The target was an ACB (acyl-CoA-binding) domain-containing protein from Opisthokonta, possibly a single domain of a longer chain. Its site, addressed here by a nanobody, was a largely helical surface beside a hydrophobic loop.

Target sequence: MSDPASTGNSDFIKAAADVKNLATKPNNEELLQLYALFKQSISGDNTSACPGMFDLQGKAKWSAWEKVKGTSKEDAQAQYIALVKQLQGKN

Starting nanobody: QWQLVESGGGLVQAGGSLRLSCTASGFTVSDLVNAWYRQTAGNEREWVAFITPDGITNYAKSVKGRFTISRDNAKNTVYLQMNSLKPEDTAVYYCATDLSSLSSRSKIHWGQGTPVTVSS

A model of the two together, with the target as the first chain:
């Protein structure tokens, strides 16, 4: 279950809510970064199987999460918060 | 109109190298997931490599260490450098791009394919 509340980090929980209200829609690179840090923040290291050969979007998401392997949940939460703040600063 | 045009295929001896190119028009490749597939007669298309918008690459086990996917954003072109070619690499190679959003199921746009023959 990918629930931000499970972290007990109120700043992270707020950031996860705020990302839904961004004035400028994130581009695909930013969306992958948000996804990867969100998964790392809640679930830690990626232990899932790589998606099937015709699921290119799934492969991209899986690869982004794999790239952040080894980042602690707490550090991933901090990076996610910082990224959301950075995206909020775009006009 | 969106198009993907592959080039660079041909006949090469085992141990040789080829570089395939895939040039896109009507959309920007750097914002999308780009991939190469290949197909031998009578078989389904086989995934070979992909490159993500954030620059992450990955490869099928059969080609890892021999093939390199890359992208030239200024030319809107995706490449597949194929080294140490083997006869089993003989196939039609297809450029592929996923034009869907990251929240949607994948929907692949295909090029026409470029044949590669590796002789022993």
């Amino acid at each position: 279950m990918s629930d931000p509340a499970s972290t007990g980090n109120s700043d992270f929980i707020k950031a996860a809510a705020d990302v839904k209200n961004l004035a400028t829609k994130p581009n695909n690179e930013e969306l992958l970064q948000l996804y990867a840090l969100f998964k790392q923040s809640i679930s830690g290291d990626n232990t899932s199987a790589c998606p099937g050969m015709f699921d290119l979007q799934g492969k991209a998401k899986w690869s982004a999460w794999e790239k952040v392997k080894g980042t602690s949940k707490e550090d991933a939460q901090a990076q996610y918060i910082a990224l959301v703040k950075q995206l909020q600063g775009k006009n | 109109q969106w198009q993907l045009v592959e080039s660079g295929g041909g006949l090469v001896q085992a141990g040789g190298s080829l570089r395939l190119s895939c040039t896109a028009s009507g959309f920007t490749v750097s914002d999308l997931v780009n991939a190469w597939y290949r197909q031998t007669a009578g078989n389904e298309r086989e995934w070979v490599a992909f490159i993500t918008p954030d620059g992450i690459t990955n490869y099928a086990k059969s080609v890892k260490g021999r093939f390199t996917i890359s992208r030239d954003n200024a030319k809107n072109t995706v490449y597949l450098q194929m080294n140490s070619l083997k006869p089993e690499d003989t196939a039609v190679y297809y450029c592929a791009t996923d034009l869907s959003s990251l929240s949607s199921r994948s929907k692949i746009h295909w090029g026409q394919g470029t044949p590669v023959t590796v002789s022993s």

Residues were numbered sequentially along each chain, without an antibody numbering scheme. Nothing was measured in a laboratory: every structure and outcome was computed.

At the start, the nanobody's framework covered the target's Met53 and Phe54. Of its three binding loops, CDR1 met target Asn28 and Leu56, CDR2 reached target Glu29 and the helix from Lys59 to Lys67, and CDR3 gathered around target Gln57. Each variant was made from and compared with the running best, initially the starting design.

## Variant 1

V33I in CDR1, with S101R and S104G in CDR3, was predicted to weaken binding greatly. The binder's Val33 had rested on target Leu56, while both serines only grazed target Gln57. The variant could not be placed reliably on the target, so contacts could not explain the loss.

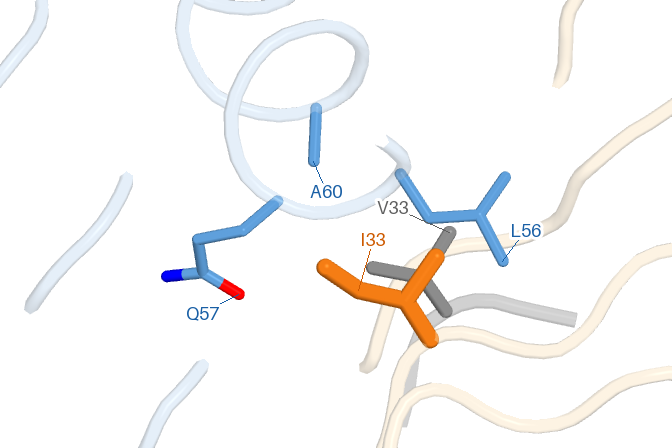
V33I beside target Leu56, Gln57 and Ala60, with the old side chain gray, the new one orange and target residues blue. Each close-up shows one of several predicted models, with close polar atoms joined by dashes; some don't hold up in repeat predictions, and the text doesn't count them.

## Variant 2

With D31S, L102I and S106G, computed binding went down sharply. Binder Leu102 had nestled among target Asn28, Leu31, Leu32 and Gln57, and binder Ser106 had hydrogen-bonded to target Asp55. Isoleucine branches nearer the backbone than leucine, and glycine lacks serine's hydroxyl. Either difference might have mattered, but no dependable arrangement emerged to check.

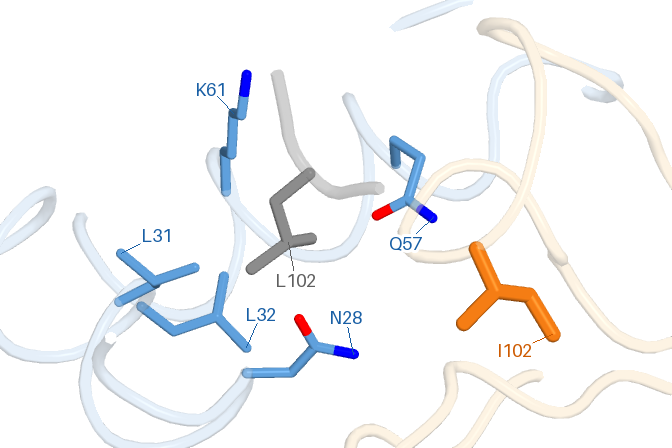
L102I, laid onto the earlier pose, among target Asn28, Leu31, Leu32, Gln57 and Lys61.

## Variant 3

D31Y, F50Y and D98Q were predicted to destabilize the complex severely. Binder Phe50 had lain against target Lys59 and Ser63, and binder Asp98 had hydrogen-bonded to target Gln57. All three replacements were larger, which suggested crowding, although the variant's position was uncertain.

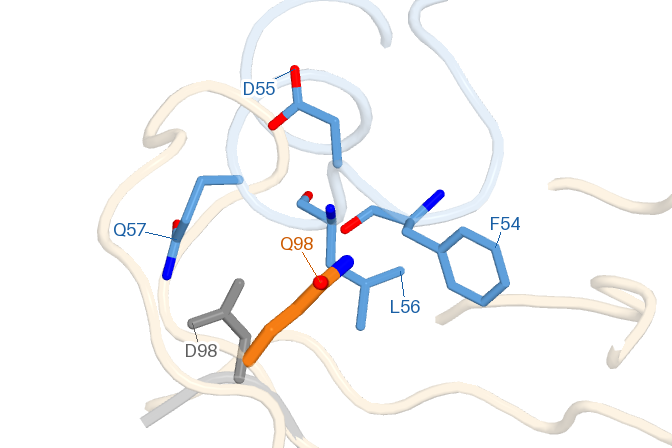
D98Q, laid onto the earlier pose, near target Phe54, Asp55, Leu56 and Gln57.

## Variant 4

D31N, D54G and N58D were predicted to strengthen binding, and the variant became the running best. Binder Asn31 kept the backbone hydrogen bond to target Asn28, and position 58 stayed peripheral. Binder Asp54 had pressed against target Glu29, so glycine may have relieved repulsion between two acids, though this change was not tested alone. The binder's Phe50 and Thr52 gained contact with target Ala60 and Leu32, respectively, while its Val33 and Pro53 lost some packing.

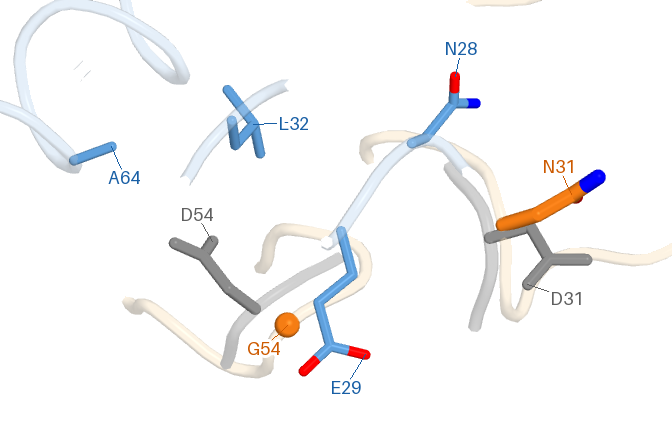
D31N and D54G with target Asn28, Glu29, Leu32 and Ala64.

## Variant 5

With S101R, S103D and I108M, all in CDR3, computed binding went up, and the changes were carried forward. Where serine had made little contact, binder Arg101 lay along target Lys25 and hydrogen-bonded to the backbone of target Pro26. Arginine's reach may have outweighed the cost of bringing two positive charges together. Binder Asp103 met target Leu31, while binder Met108 kept target Leu56 but left Phe54. S101R had also appeared in variant 1, so it did not guarantee a gain.

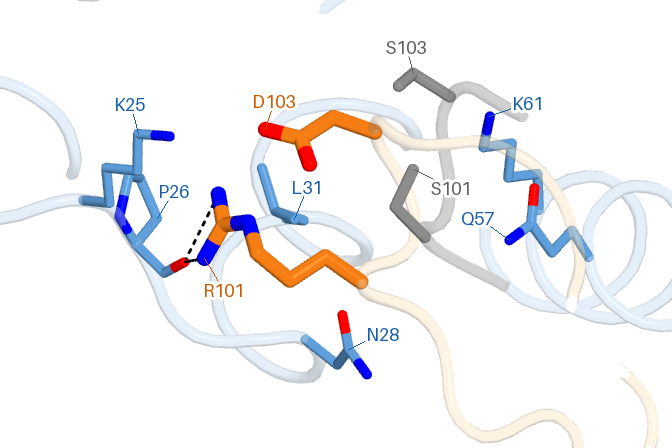
S101R and S103D with target Lys25, Pro26, Leu31 and Lys61.

## Variant 6

L32Y and R105P were predicted to stabilize the complex, and both entered the running best. Before and after, binder position 32 only brushed target Asn28, as position 105 did target Gln57, so contacts did not explain the gain. Proline restricts the backbone and may have steadied CDR3.

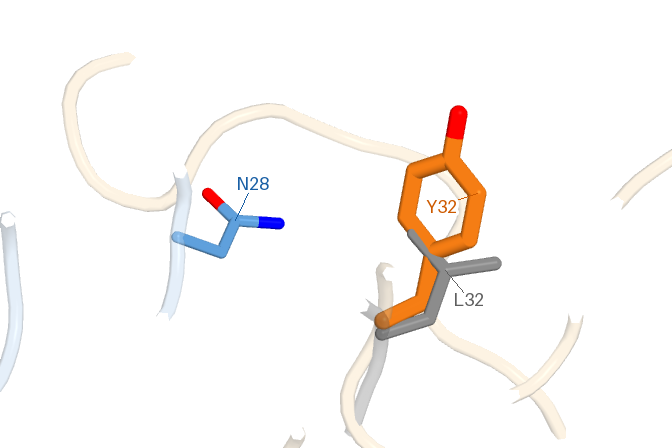
L32Y near target Asn28.

## Variant 7

D98S, L102H and S106N were predicted to weaken binding substantially. Binder Leu102 had packed against target Leu31 and Leu32 and made backbone hydrogen bonds to target Asn28 and Lys61, whereas histidine held no lasting contact. Binder Ser100 also lost its backbone bond to target Asn28, and binder Arg101 left target Lys25. A polar ring probably suited the leucine patch poorly, although the other changes may have contributed.

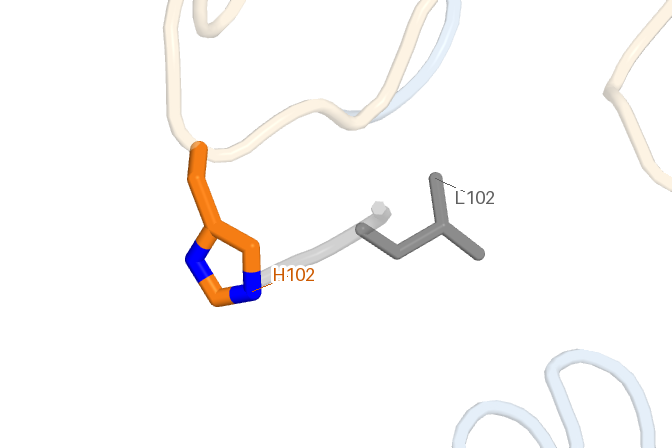
L102H, with the old binder laid onto the new pose and no target residue near enough to draw.

## Variant 8

After V33I, D58N and R101F, computed binding went down. Binder Ile33 added contact with target Gln57, binder Asn58 hydrogen-bonded to target Ser63, and binder Asp103 traded packing on target Leu31 for a salt bridge to Lys25. Binder Phe101 lay on target Lys25 and Leu31, but its ring could not replace arginine's hydrogen bond to target Pro26, a possible reason for the decline.

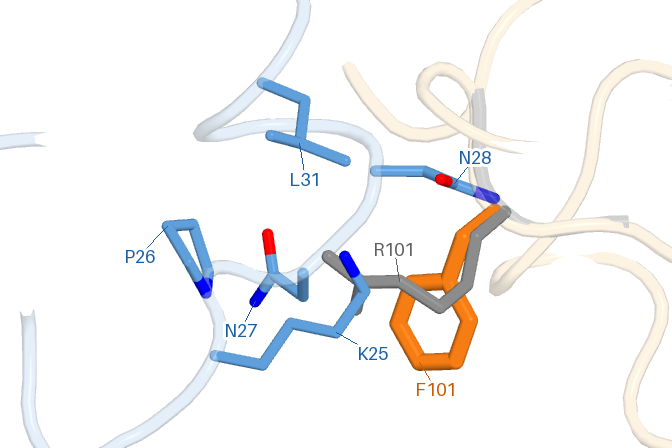
R101F with target Lys25, Pro26, Asn27, Asn28 and Leu31.

## Variant 9

The combination of Y32F, F50Y and S106Y was predicted to destabilize the complex greatly. Only Phe50 of these binder residues had been closely engaged, against target Leu56, Lys59, Ala60 and Ser63. As in variant 3, F50Y came with an unreliable placement, hinting that an extra hydroxyl fitted poorly there.

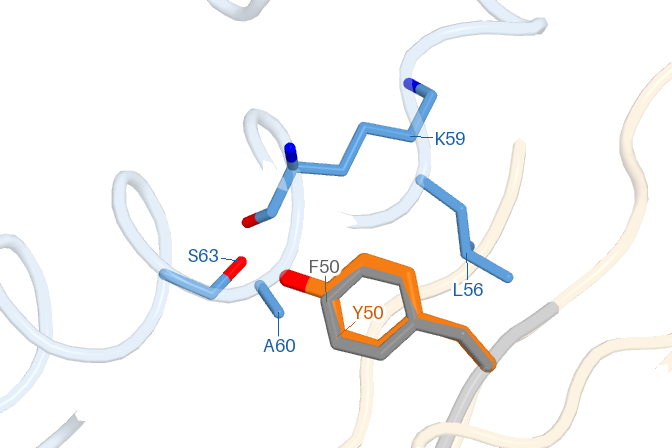
F50Y, laid onto the earlier pose, against target Leu56, Lys59, Ala60 and Ser63.

## Variant 10

P53L, R101N and P105N sent computed binding far down. Binder Pro53 had touched target Glu29, and binder Arg101 had reached target Lys25 and Pro26. Shortening that side chain and removing two prolines may have cost both reach and loop rigidity, but the modelled complex was too uncertain to tell.

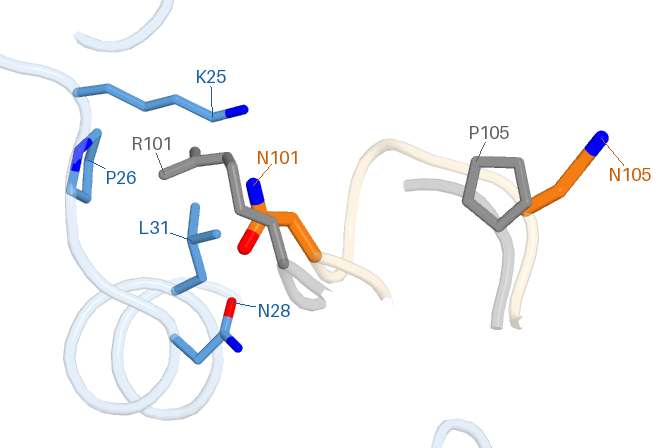
R101N and P105N with target Lys25, Pro26, Asn28 and Leu31.

## Variant 11

Together, V33L, R101V and L102S were predicted to weaken binding severely. No trustworthy pose was found. Valine could not supply binder Arg101's side-chain hydrogen bond, and serine offered little to cover target Leu31 and Leu32, so CDR3 plausibly lost neighbouring footholds.

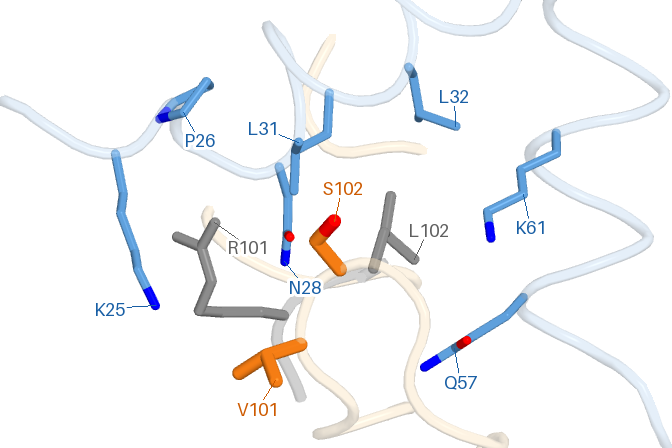
L102S and R101V, laid onto the earlier pose, near target Lys25, Pro26, Leu31 and Leu32.

## Variant 12

With I56V, R101P and S106Q, computed binding went down steeply. The shorter binder Val56 kept target Lys67 but lost Ser63 and Ala64. Binder Pro101 gave up target Lys25 and Pro26, and binder Ser100 lost its bond to target Asn28. New hydrogen bonds from binder Gln106 to the target backbone at Phe54, Leu56 and Gln57 apparently did not compensate.

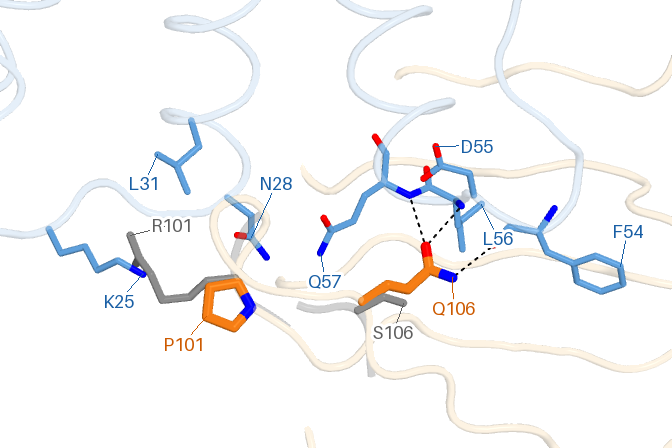
R101P and S106Q with target Lys25, Phe54, Leu56 and Gln57.

## Variant 13

Y32N, R101N and P105Y were predicted to destabilize the complex markedly. Binder Asn101 made a backbone hydrogen bond to target Gln57 but no longer reached Lys25 or Pro26. The binder's Ser100 and Asp103 lost their holds on target Asn28 and Leu31, respectively. Binder positions 32 and 105 made little or no contact, so the loss may have centred on this edge of the site.

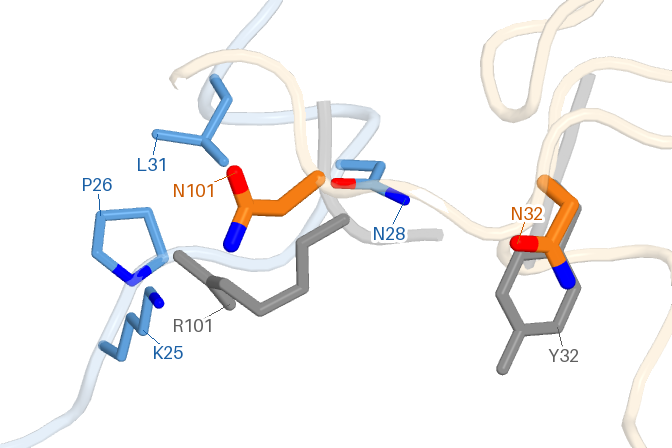
R101N and Y32N with target Lys25, Pro26, Asn28 and Leu31.

## Variant 14

The pair D98V and S106Y was predicted to weaken binding greatly. Both binder positions had been only lightly engaged in the running best. Now its Val98 packed against target Leu56 and Gln57, and its Tyr106 hydrogen-bonded to the backbone of target Phe54. These added contacts left the decline unexplained.

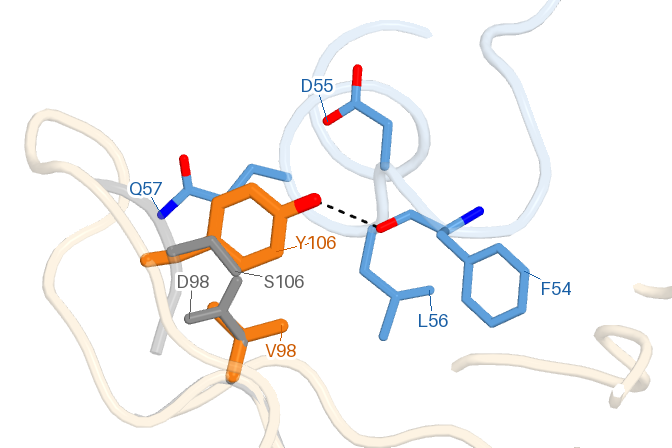
S106Y and D98V with target Phe54, Asp55, Leu56 and Gln57.

## Variant 15

Following P53A, D98S and S104Y, computed binding went down by a wide margin. Binder Ala53 touched target Asn28 as well as Glu29, and binder Ser98 hydrogen-bonded to target Gln57. However, binder Tyr104 lacked serine's backbone bond to that glutamine, and binder Leu102 shifted some packing from target Asn28 to Lys61. The bulky tyrosine may have disturbed CDR3.

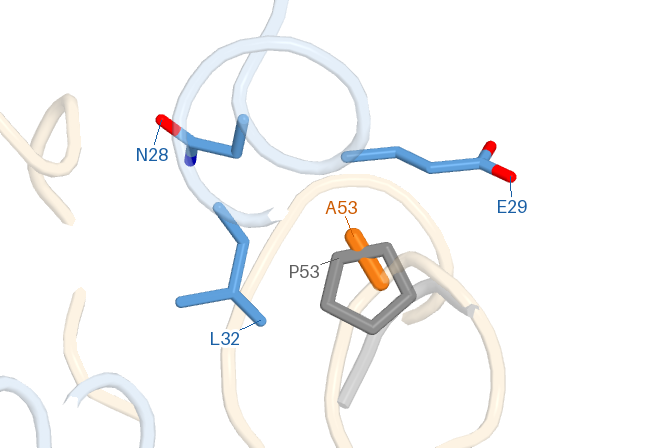
P53A beside target Asn28, Glu29 and Leu32.

## Variant 16

G54P with D98S was predicted to destabilize the complex. Binder Pro54 gained packing on target Glu29 and Leu32, and binder Ser98 settled against target Leu56, while binder Phe50 lost contact with that leucine. This exchange, or the loss of glycine's flexibility, might have been unfavorable.

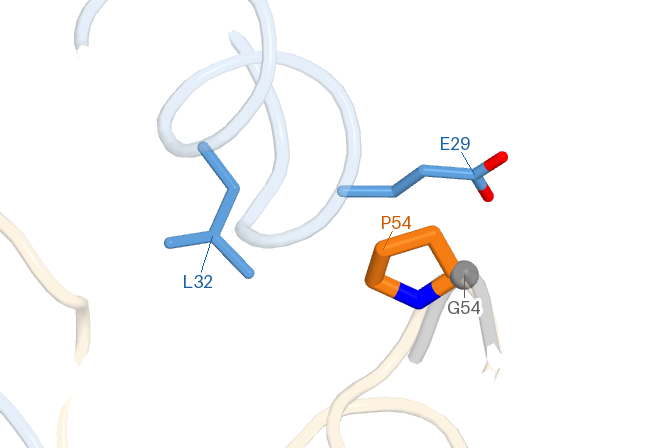
G54P beside target Glu29 and Leu32.

## Variant 17

V33Y, F50M and D58E drove computed binding sharply down. The binder's Val33 and Phe50 had both rested on target Leu56 and Ala60. Replacing a small side chain with a ring, and a ring with a flexible chain, could have spoiled that shared fit, though no reliable structure showed it.

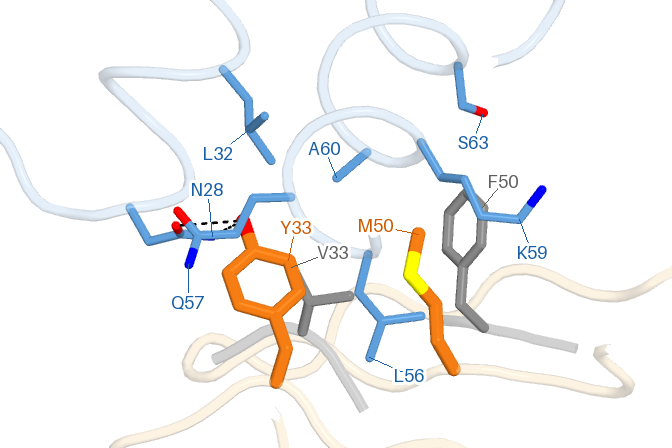
F50M and V33Y with target Leu56, Lys59, Ala60 and Ser63.

## Variant 18

N31S, A35V and D98S were predicted to weaken binding substantially. Binder Ser31 preserved the backbone bond to target Asn28. The binder's Val35 and Ser98 both touched target Leu56, while its Phe50 lost that contact and its Ser100 lost a hydrogen bond to target Gln57. Valine's added bulk may have crowded the leucine.

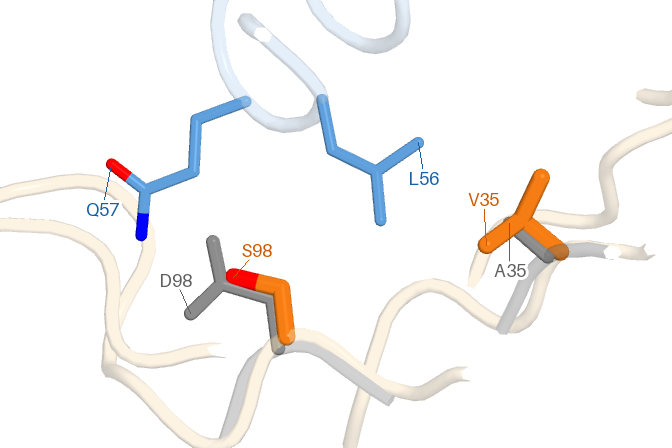
D98S and A35V with target Leu56 and Gln57.

## Variant 19

With Y32L and R101S, two returns to starting residues, computed binding went far down. Binder Leu32 remained peripheral. Binder Ser101 hydrogen-bonded to target Lys25, which also formed a salt bridge with binder Asp103, but the bond to target Pro26 disappeared, as did binder Ser100's to target Asn28. This again suggested a role for arginine's reach, without separating it from the loss of tyrosine.

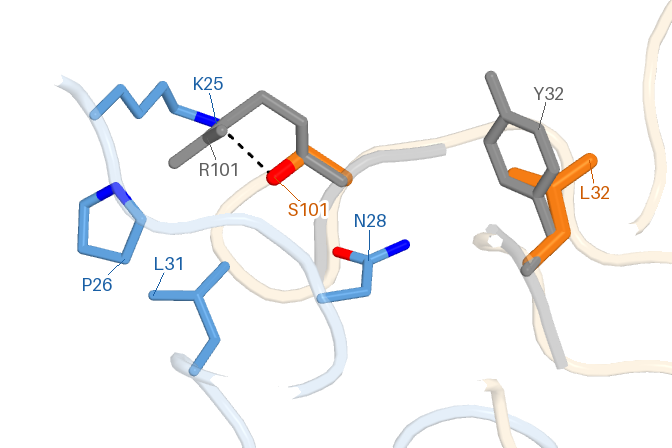
R101S and Y32L with target Lys25, Pro26, Asn28 and Leu31.

## The final design and the target's preferences

Variant 6 was the overall best, with computed binding far above that of the start. It carried D31N, L32Y, D54G, N58D, S101R, S103D, R105P and I108M.

Final sequence: QWQLVESGGGLVQAGGSLRLSCTASGFTVSNYVNAWYRQTAGNEREWVAFITPGGITDYAKSVKGRFTISRDNAKNTVYLQMNSLKPEDTAVYYCATDLSRLDSPSKMHWGQGTPVTVSS

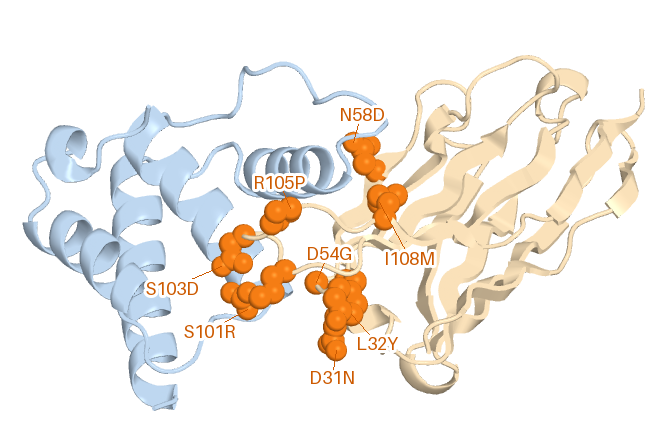
The final complex, with the target pale blue, the binder pale orange and side chains that differ from the start as orange spheres.

The predictions favored a close hydrophobic fit around target Leu56, supplied by the binder's small Val33 and Ala35, aromatic Phe50 and flexible Met108. The framework's Tyr37, Arg45 and Trp47, never varied, covered target Met53 and Phe54. In CDR2, the favored design kept the aliphatic Ile56 against target Ser63, Ala64 and Lys67, and had glycine at position 54 in place of an acid facing target Glu29.

In CDR3, the predictions favored leucine at 102 against target Leu31 and Leu32, the small polar Ser100 and Ser104 bonded to target Gln57, and a long hydrogen-bond donor, arginine, at 101 to reach the backbone of target Pro26. They also favored keeping binder Tyr32, Asp98, Pro105 and Ser106, despite their light contacts.

The predictions disfavored variants that enlarged binder positions 33 or 35, or replaced its Phe50, Asp98, Arg101 or Leu102. Because changes always came in groups, each of these preferences remained an inference. Extra contacts alone were a poor guide, since new packing, hydrogen bonds and salt bridges repeatedly accompanied weaker predicted binding.